Minibinder design against a Chloroflexota nuclease domain

The site posed a problem of burying charge: it was rich in arginine and lysine, with aromatic and aliphatic side chains among them, and a binder covering such groups must make up for the water it displaces. The target was the Phage-Barnase-EndoU-ColicinE5/D-RelE like nuclease 3 domain-containing protein from Chloroflexota, possibly just one domain of it, and the binder was a helical protein of 70 residues. Every structure and every effect on binding described here came from computation, not experiment.

Target sequence: MEAKPRYYVNDLANLTEPHHVLLIGSICPEWVAGIADLTADNLELVLTQPRLQYIRSKADGRIRFLDLALQAVLDPDEVHRNRHPNNAIFYKRLGPRGYLKVVVWLQREKTDRQHSIGDFYPRDAVRVERARGAMLVWRKA

Starting binder: SKKEKQRKAFRKLVIEAGGDKDQVEKMFKDLKDYTIKELAQELIDYIEDDGEDLSDKGKKVVKFLKKFAQ

Predicted complex (target, then binder):
């Protein structure tokens, strides 16, 4: 069992202890309908302190995309399935060269039924486009 | 053919480095039109998207794959 219940903080500066979470918003069930059936009581999407710490540790400086990643999961351009069945990949266009890829872990915490950002980094547009045939589950009109 | 031989050798090396046999074989089949470079990058993404802390073996597999993805 968890040692402490999750504690919601109101900004990134306060996301400092392992049980802290930052509420990002609610996942739109339609975007992930091809991956998971979400109900009204399990729509919360969070960023956990351990994942923020992990992302900050990456030498390529991907943390600079944090604000865009938070926006992308609330307004994606397209969503793909992943080879891991409970992951959803949210893509937001960065320009002609590529997308921001945001890895979302759906229902990773069985007892909490919360969704969380696992990682994010840029992805070449050619790779995103090539994957659509097999992986695309939702795309903005 | 030489290309098919190289892919078979690469698949064997990925499995020997610690890749899960069933997952590796499925990805090689699903991505048969990918070059070794492209496939290595897809395998890296698969491993890293899981989010679990990598074992020493898993870190070694990712390091091995990065040589081919560049």
């Amino acid at each position: 069992m968890e040692a402490k219940p999750r504690y919601y903080v109101n900004d990134l500066a306060n996301l400092t202890e392992p049980h802290h979470v930052l509420l990002i918003g609610s996942i739109c069930p339609e975007w992930v309908a091809g991956i998971a059936d979400l109900t009204a009581d399990n729509l919360e999407l969070v960023l956990t302190q351990p994942r923020l710490q992990y992302i900050r540790s990456k030498a390529d400086g991907r943390i600079r995309f944090l604000d865009l990643a938070l926006q992308a999961v609330l307004d994606p351009d397209e969503v793909h399935r992943n080879r891991h069945p409970n992951n959803a990949i949210f893509y937001k266009r960065l320009g002609p060269r590529g997308y921001l890829k945001v890895v979302v872990w759906l229902q990773r915490e069985k007892t909490d039924r919360q969704h969380s950002i696992g990682d994010f980094y840029p992805r070449d547009a050619v790779r995103v486009e090539r994957a659509r045939g097999a992986m695309l589950v939702w795309r903005k009109a | 053919s030489k290309k098919e031989k190289q892919r078979k050798a690469f698949r064997k090396l990925v499995i020997e480095a610690g890749g899960d046999k069933d997952q590796v074989e499925k990805m090689f089949k699903d991505l048969k039109d990918y070059t070794i470079k492209e496939l290595a990058q897809e395998l890296i993404d698969y491993i890293e998207d899981d989010g679990e802390d990598l074992s020493d073996k898993g870190k070694k597999v990712v390091k091995f794959l990065k040589k081919f993805a560049q």

Each trial altered the parent sequence, meaning the best design up to that point, and was judged against it. Changes always refer to binder residues.

Trial 1. D49P probably made a far worse binder. In the binder's third helix, D49 had formed a salt bridge with target K101, hydrogen bonds with N82 and Y121, and backbone hydrogen bonds with N87 and W105. The variant could not be placed reliably on the target. Proline lacks both the carboxylate and the backbone NH, so lost charge and a distorted helix were both plausible causes.

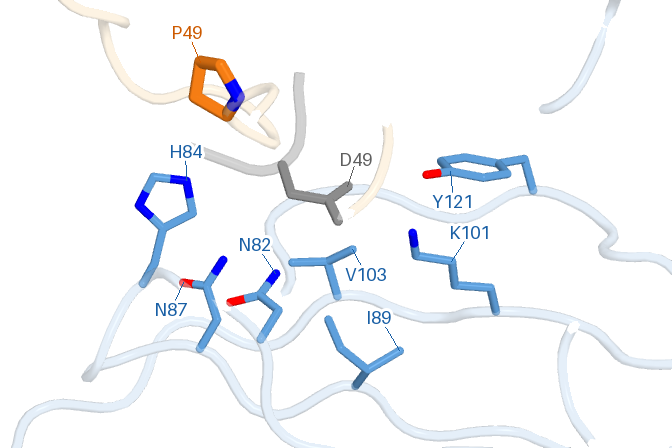
D49P near target N82, N87, K101 and Y121, with the old side chain gray, the new one orange and target residues blue. Dashes in these pictures mark polar contacts in a single prediction; the description keeps to bonds found in a majority of the models.

Trial 2. In the model, M27D+D45W+D50I+G51M appeared to leave the binder much worse at binding. M27 had rested against target R83, D45 had paired with R123 and R127, D50 had contacted H84 and R108, and G51 had lain at the interface edge. No dependable binding mode emerged. Exchanging acids for bulky nonpolar groups may have suited this basic surface poorly, but no individual change could be blamed.

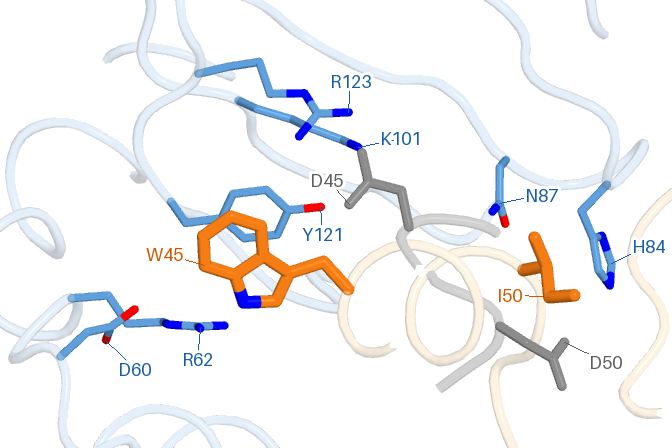
D45W and D50I near target H84, K101, Y121 and R123.

Trial 3. Predicted binding after D49N was far weaker, and the complex became uncertain. Asparagine keeps aspartate's size and can still hydrogen bond, but cannot form the salt bridge with target K101. This suggested that position 49 needed the negative charge itself.

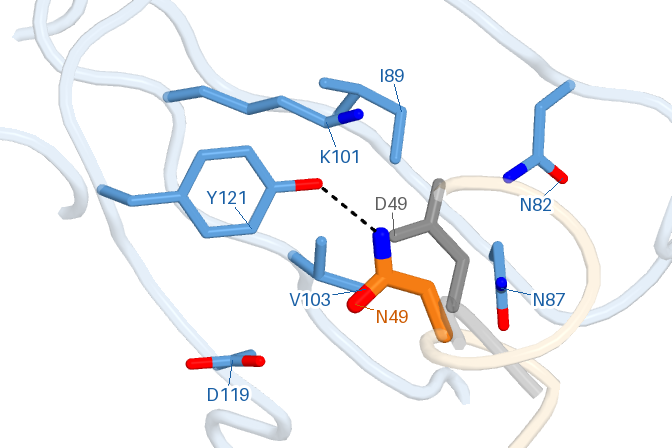
D49N near target N82, N87, K101 and Y121.

Trial 4. Introduced together, E42K+D45L+D50S+E52N were a large setback for modelled binding. The variant lost four acids, including E42 and D45, the partners of target R127 and R123, and found no convincing position. A lysine facing R127 may have added repulsion, although its effect was not isolated.

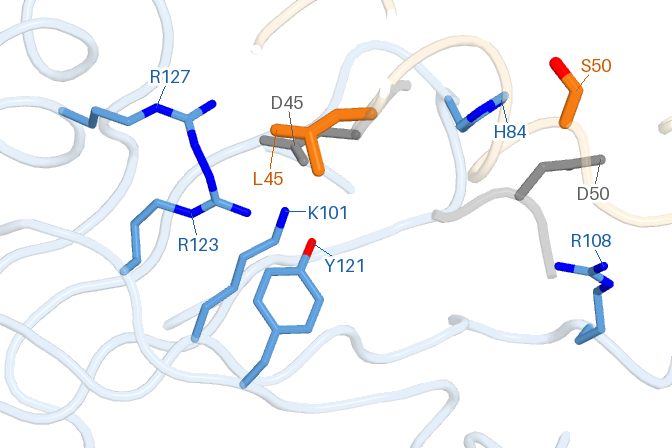
D45L and D50S, laid onto the parent's pose, near target H84, R108, R123 and R127.

Trial 5. With Y46H, predicted affinity worsened. The third-helix tyrosine had lain against target R83 and H84, with a backbone hydrogen bond to H84. Histidine instead touched N82 and R83 and bonded to the R83 backbone. Binder Q23 and D50 gained interactions with R83, but D30 lost its salt bridge there and D49 its bond to N87. The smaller ring seemed to hold this target loop less well.

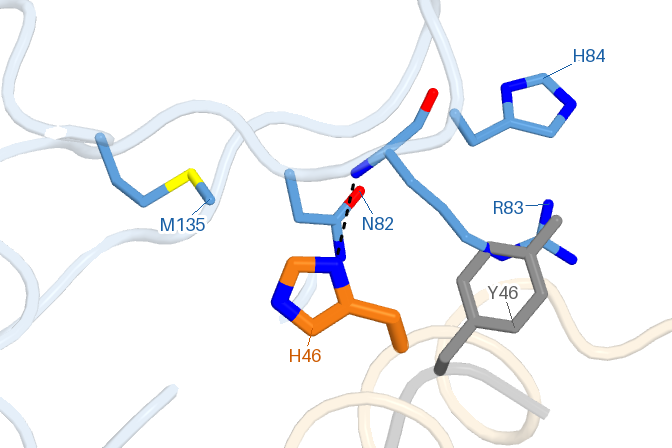
Y46H near target N82, R83 and H84.

Trial 6. D49E was probably a neutral change. Glutamate kept the salt bridge with target K101 and the bonds to N82, N87 and W105, while giving up the Y121 hydrogen bond and packing against V103. Charge apparently mattered more here than exact length. The parent sequence retained aspartate.

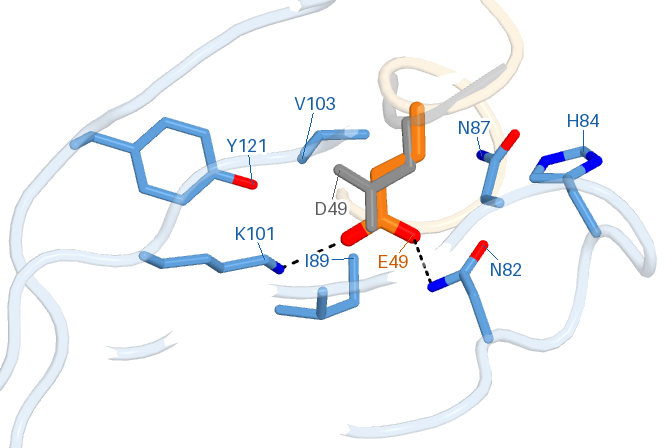
D49E near target N82, K101, V103 and Y121.

Trial 7. Y34F appeared to leave the binder far worse at binding in the model. Y34, in the loop before the third helix, had packed against target R130, and without its hydroxyl no reliable complex was predicted. That hydroxyl had shown no hydrogen bond to the target in the parent sequence, so the contacts did not explain the loss.

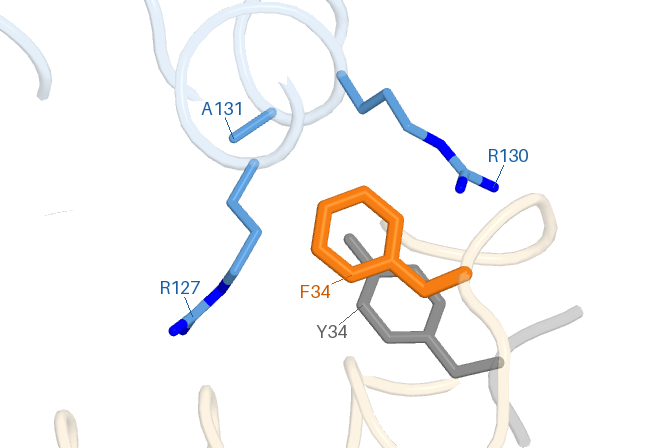
Y34F near target R127, R130 and A131.

Trial 8. Computed binding after L31D was much weaker. The second-helix leucine had only grazed target R83. Aspartate formed a salt bridge with that arginine, but binder D30 lost its own, so the pairing merely moved. Removing a leucine may also have loosened the binder's core.

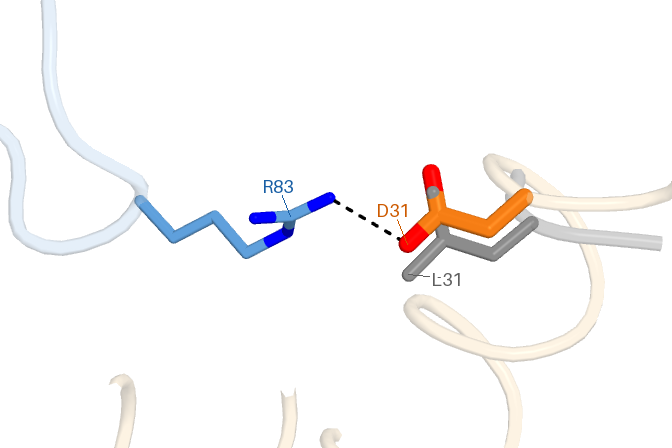
L31D beside target R83.

Trial 9. Introduced alone, E42A was a severe setback for predicted binding. Alanine could not replace the salt bridge from the third helix to target R127, and the binder's placement became uncertain. Since alanine suits helices, the missing carboxylate was the likelier cause.

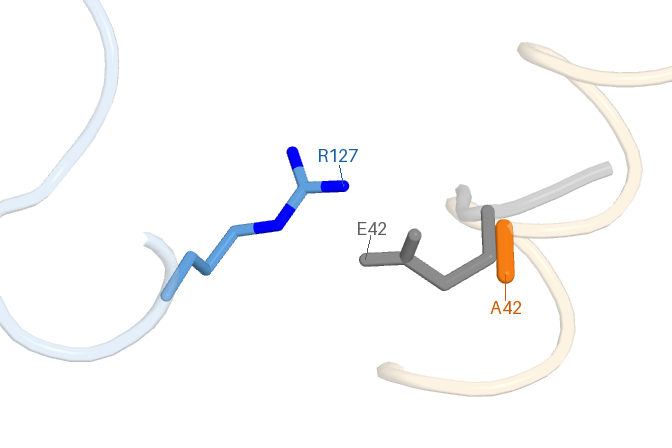
E42A, laid onto the parent's pose, beside target R127.

Trial 10. With G51S, modelled affinity was essentially maintained. Just beyond the third helix, glycine had brushed target R51, W105 and R108, and serine still brushed R51 and W105. This edge seemed to accept a small side chain without benefit, and the change was not kept.

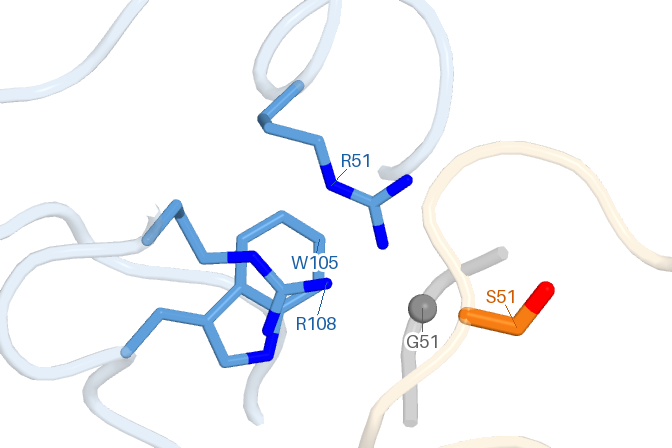
G51S near target R51, W105 and R108.

Trial 11. M27Q+Y34W+Q41R+D45Y probably made a much worse binder. The changes altered the packing partners of target R83 and R130, removed the acid between R123 and R127, and put an arginine near that same pair. No trustworthy complex resulted. Charge repulsion and added bulk were both possible, but could not be separated.

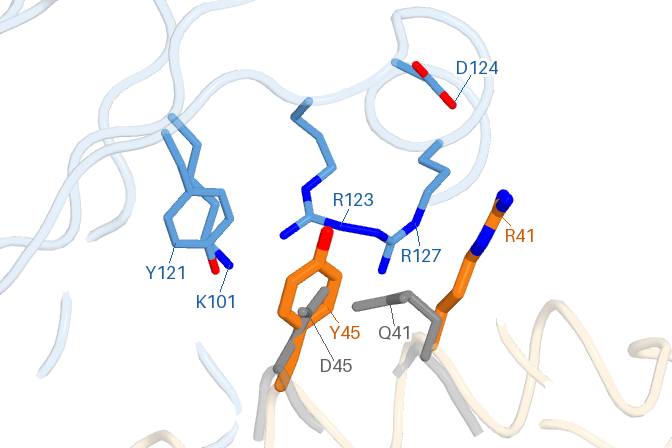
D45Y and Q41R, laid onto the parent's pose, near target Y121, R123 and R127.

Trial 12. In the model, D50G appeared to leave the binder better at binding, and it entered the parent sequence. At the end of the third helix, aspartate had packed against target H84 and made a backbone hydrogen bond with R108. Glycine made one with H84 instead. Binder E48 gained a salt bridge with target K58, and binder D53 gained packing and a hydrogen bond with target Y54. Dropping the side chain may have let the helix end and following loop settle closer.

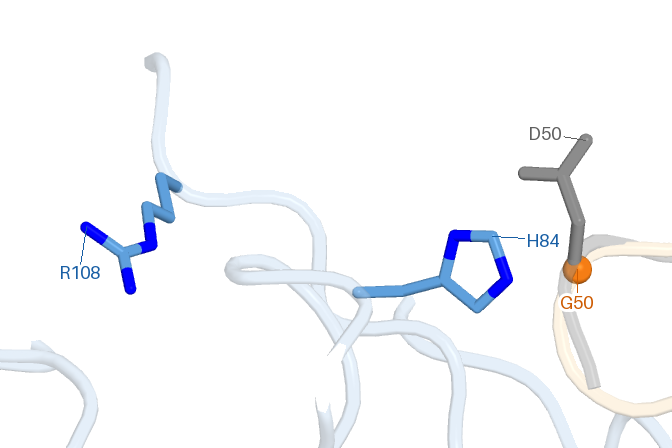
D50G near target H84 and R108.

Trial 13. Predicted binding after L54E was stronger, and the change was carried forward. This loop leucine had packed against target Y54. Glutamate preserved that contact and added a salt bridge with target R51, which presumably outweighed a new approach of like charges between binder K26 and target R83.

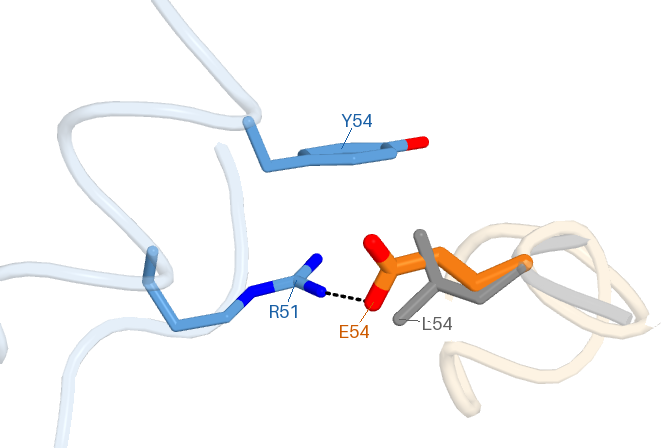
L54E near target R51 and Y54.

Trial 14. E42L was a large setback for computed binding. Leucine made no lasting target contact where glutamate had paired with R127. Binder D45 also lost R127, and D49 lost its hydrogen bond to N82. New packing of binder E52 on target H84 and relief of the K26 repulsion did not compensate. As with alanine, a nonpolar group apparently could not stand in for the acid.

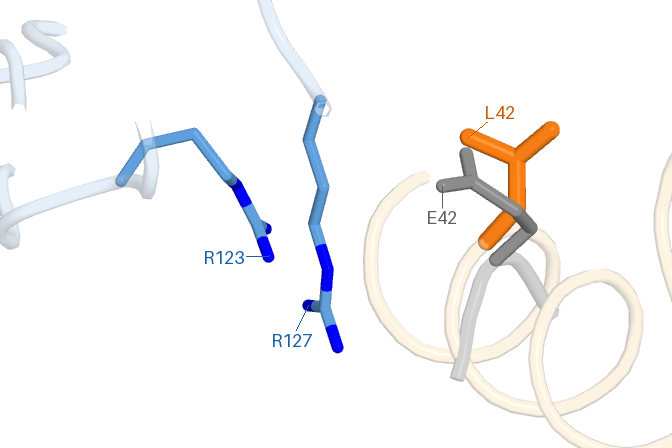
E42L near target R123 and R127.

Trial 15. With K2D, predicted affinity stayed about the same. Neither residue at this first-helix position contacted the target steadily, so added negative charge away from the site seemed to offer nothing. The change was dropped.

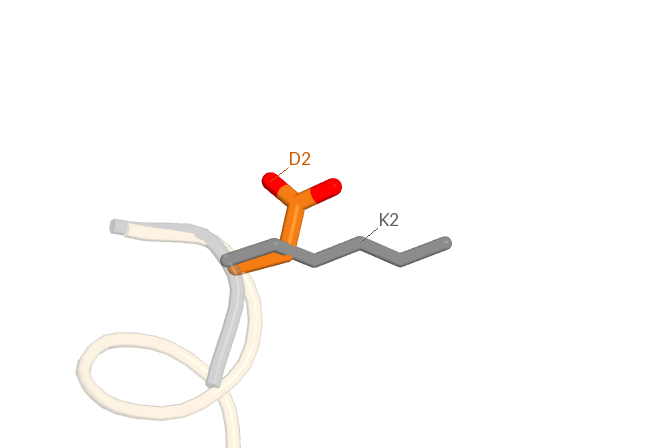
K2D, with no target residue close enough to be drawn.

Trial 16. K66R was probably neutral for binding. The fourth-helix lysine had made no steady contact, whereas arginine came near the like-charged target K58. Any repulsion was apparently minor, and the parent sequence stood.

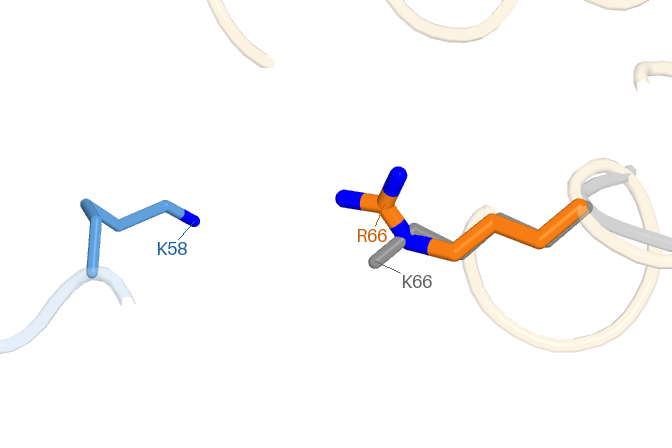
K66R near target K58.

Trial 17. Q6E+I15K+Q41K+E52L appeared to leave the binder better at binding in the model, and all four were kept. Positions 6 and 15 stayed clear of the target, while 41 and 52 still only skimmed R127 and H84, respectively. Binder Y34 gained a hydrogen bond with target R130, and binder E54 stopped packing on target Y54. The benefit may have been indirect and could not be credited to one change.

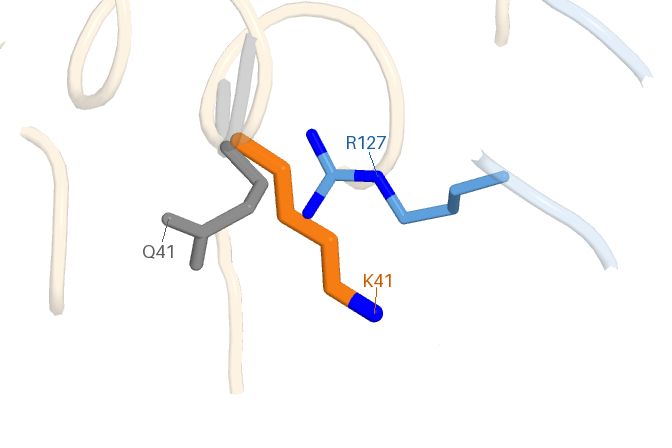
Q41K beside target R127.

Trial 18. Computed binding after K41D+D45S+G50I+D53E was weaker. D41 took over the salt bridges with target R123 and R127, leaving S45 hydrogen bonded to Y121 and R123. Binder E53 added a salt bridge with target K58, and E48 one with R62. However, I50 packed on target H84, and binder Y46 lost both its packing and its backbone bond there. Isoleucine may have crowded out the tyrosine, though it was not tested alone.

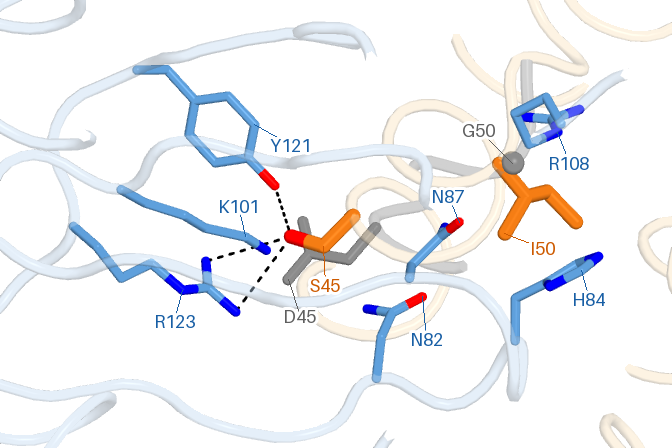
D45S and G50I near target H84, R108, Y121 and R123.

The best design came from trial 17 and carried Q6E+I15K+Q41K+D50G+E52L+L54E. It was predicted to bind far better than the starting binder, with a confidently modelled interface.

Final binder: SKKEKERKAFRKLVKEAGGDKDQVEKMFKDLKDYTIKELAKELIDYIEDGGLDESDKGKKVVKFLKKFAQ

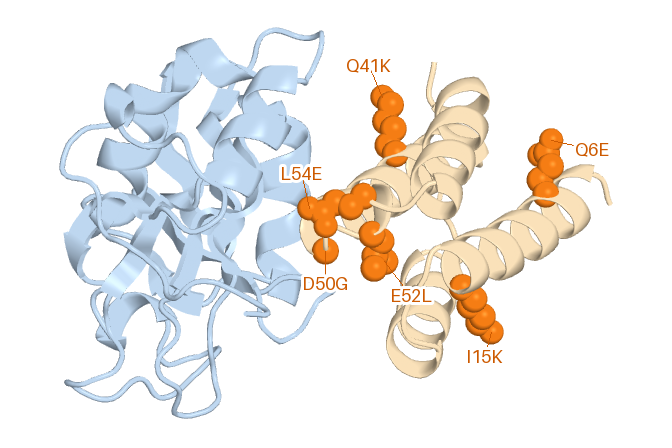
The final complex, with the target pale blue, the binder pale orange and side chains that differ from the start as orange spheres.

The predictions favored an acidic third helix, with carboxylates placed against particular target charges. The clearest needs were glutamate at binder position 42 for target R127 and either aspartate or glutamate at 49 for K101. Binder D45 paired with target R123 and R127, E38 with R130, D30 with R83 and E48 with K58, although none was changed alone. Tyrosine was preferred at 46, against target R83 and H84, and at 34, against R130. Glycine at 50 and glutamate at 54, facing target R51, each improved modelled binding.

The predictions argued against neutralizing positions 42 or 49, trimming either tyrosine, putting an acid in place of L31 and, less certainly, adding bulk at 50. Extra salt bridges did not ensure better predicted binding when they came at the expense of existing contacts.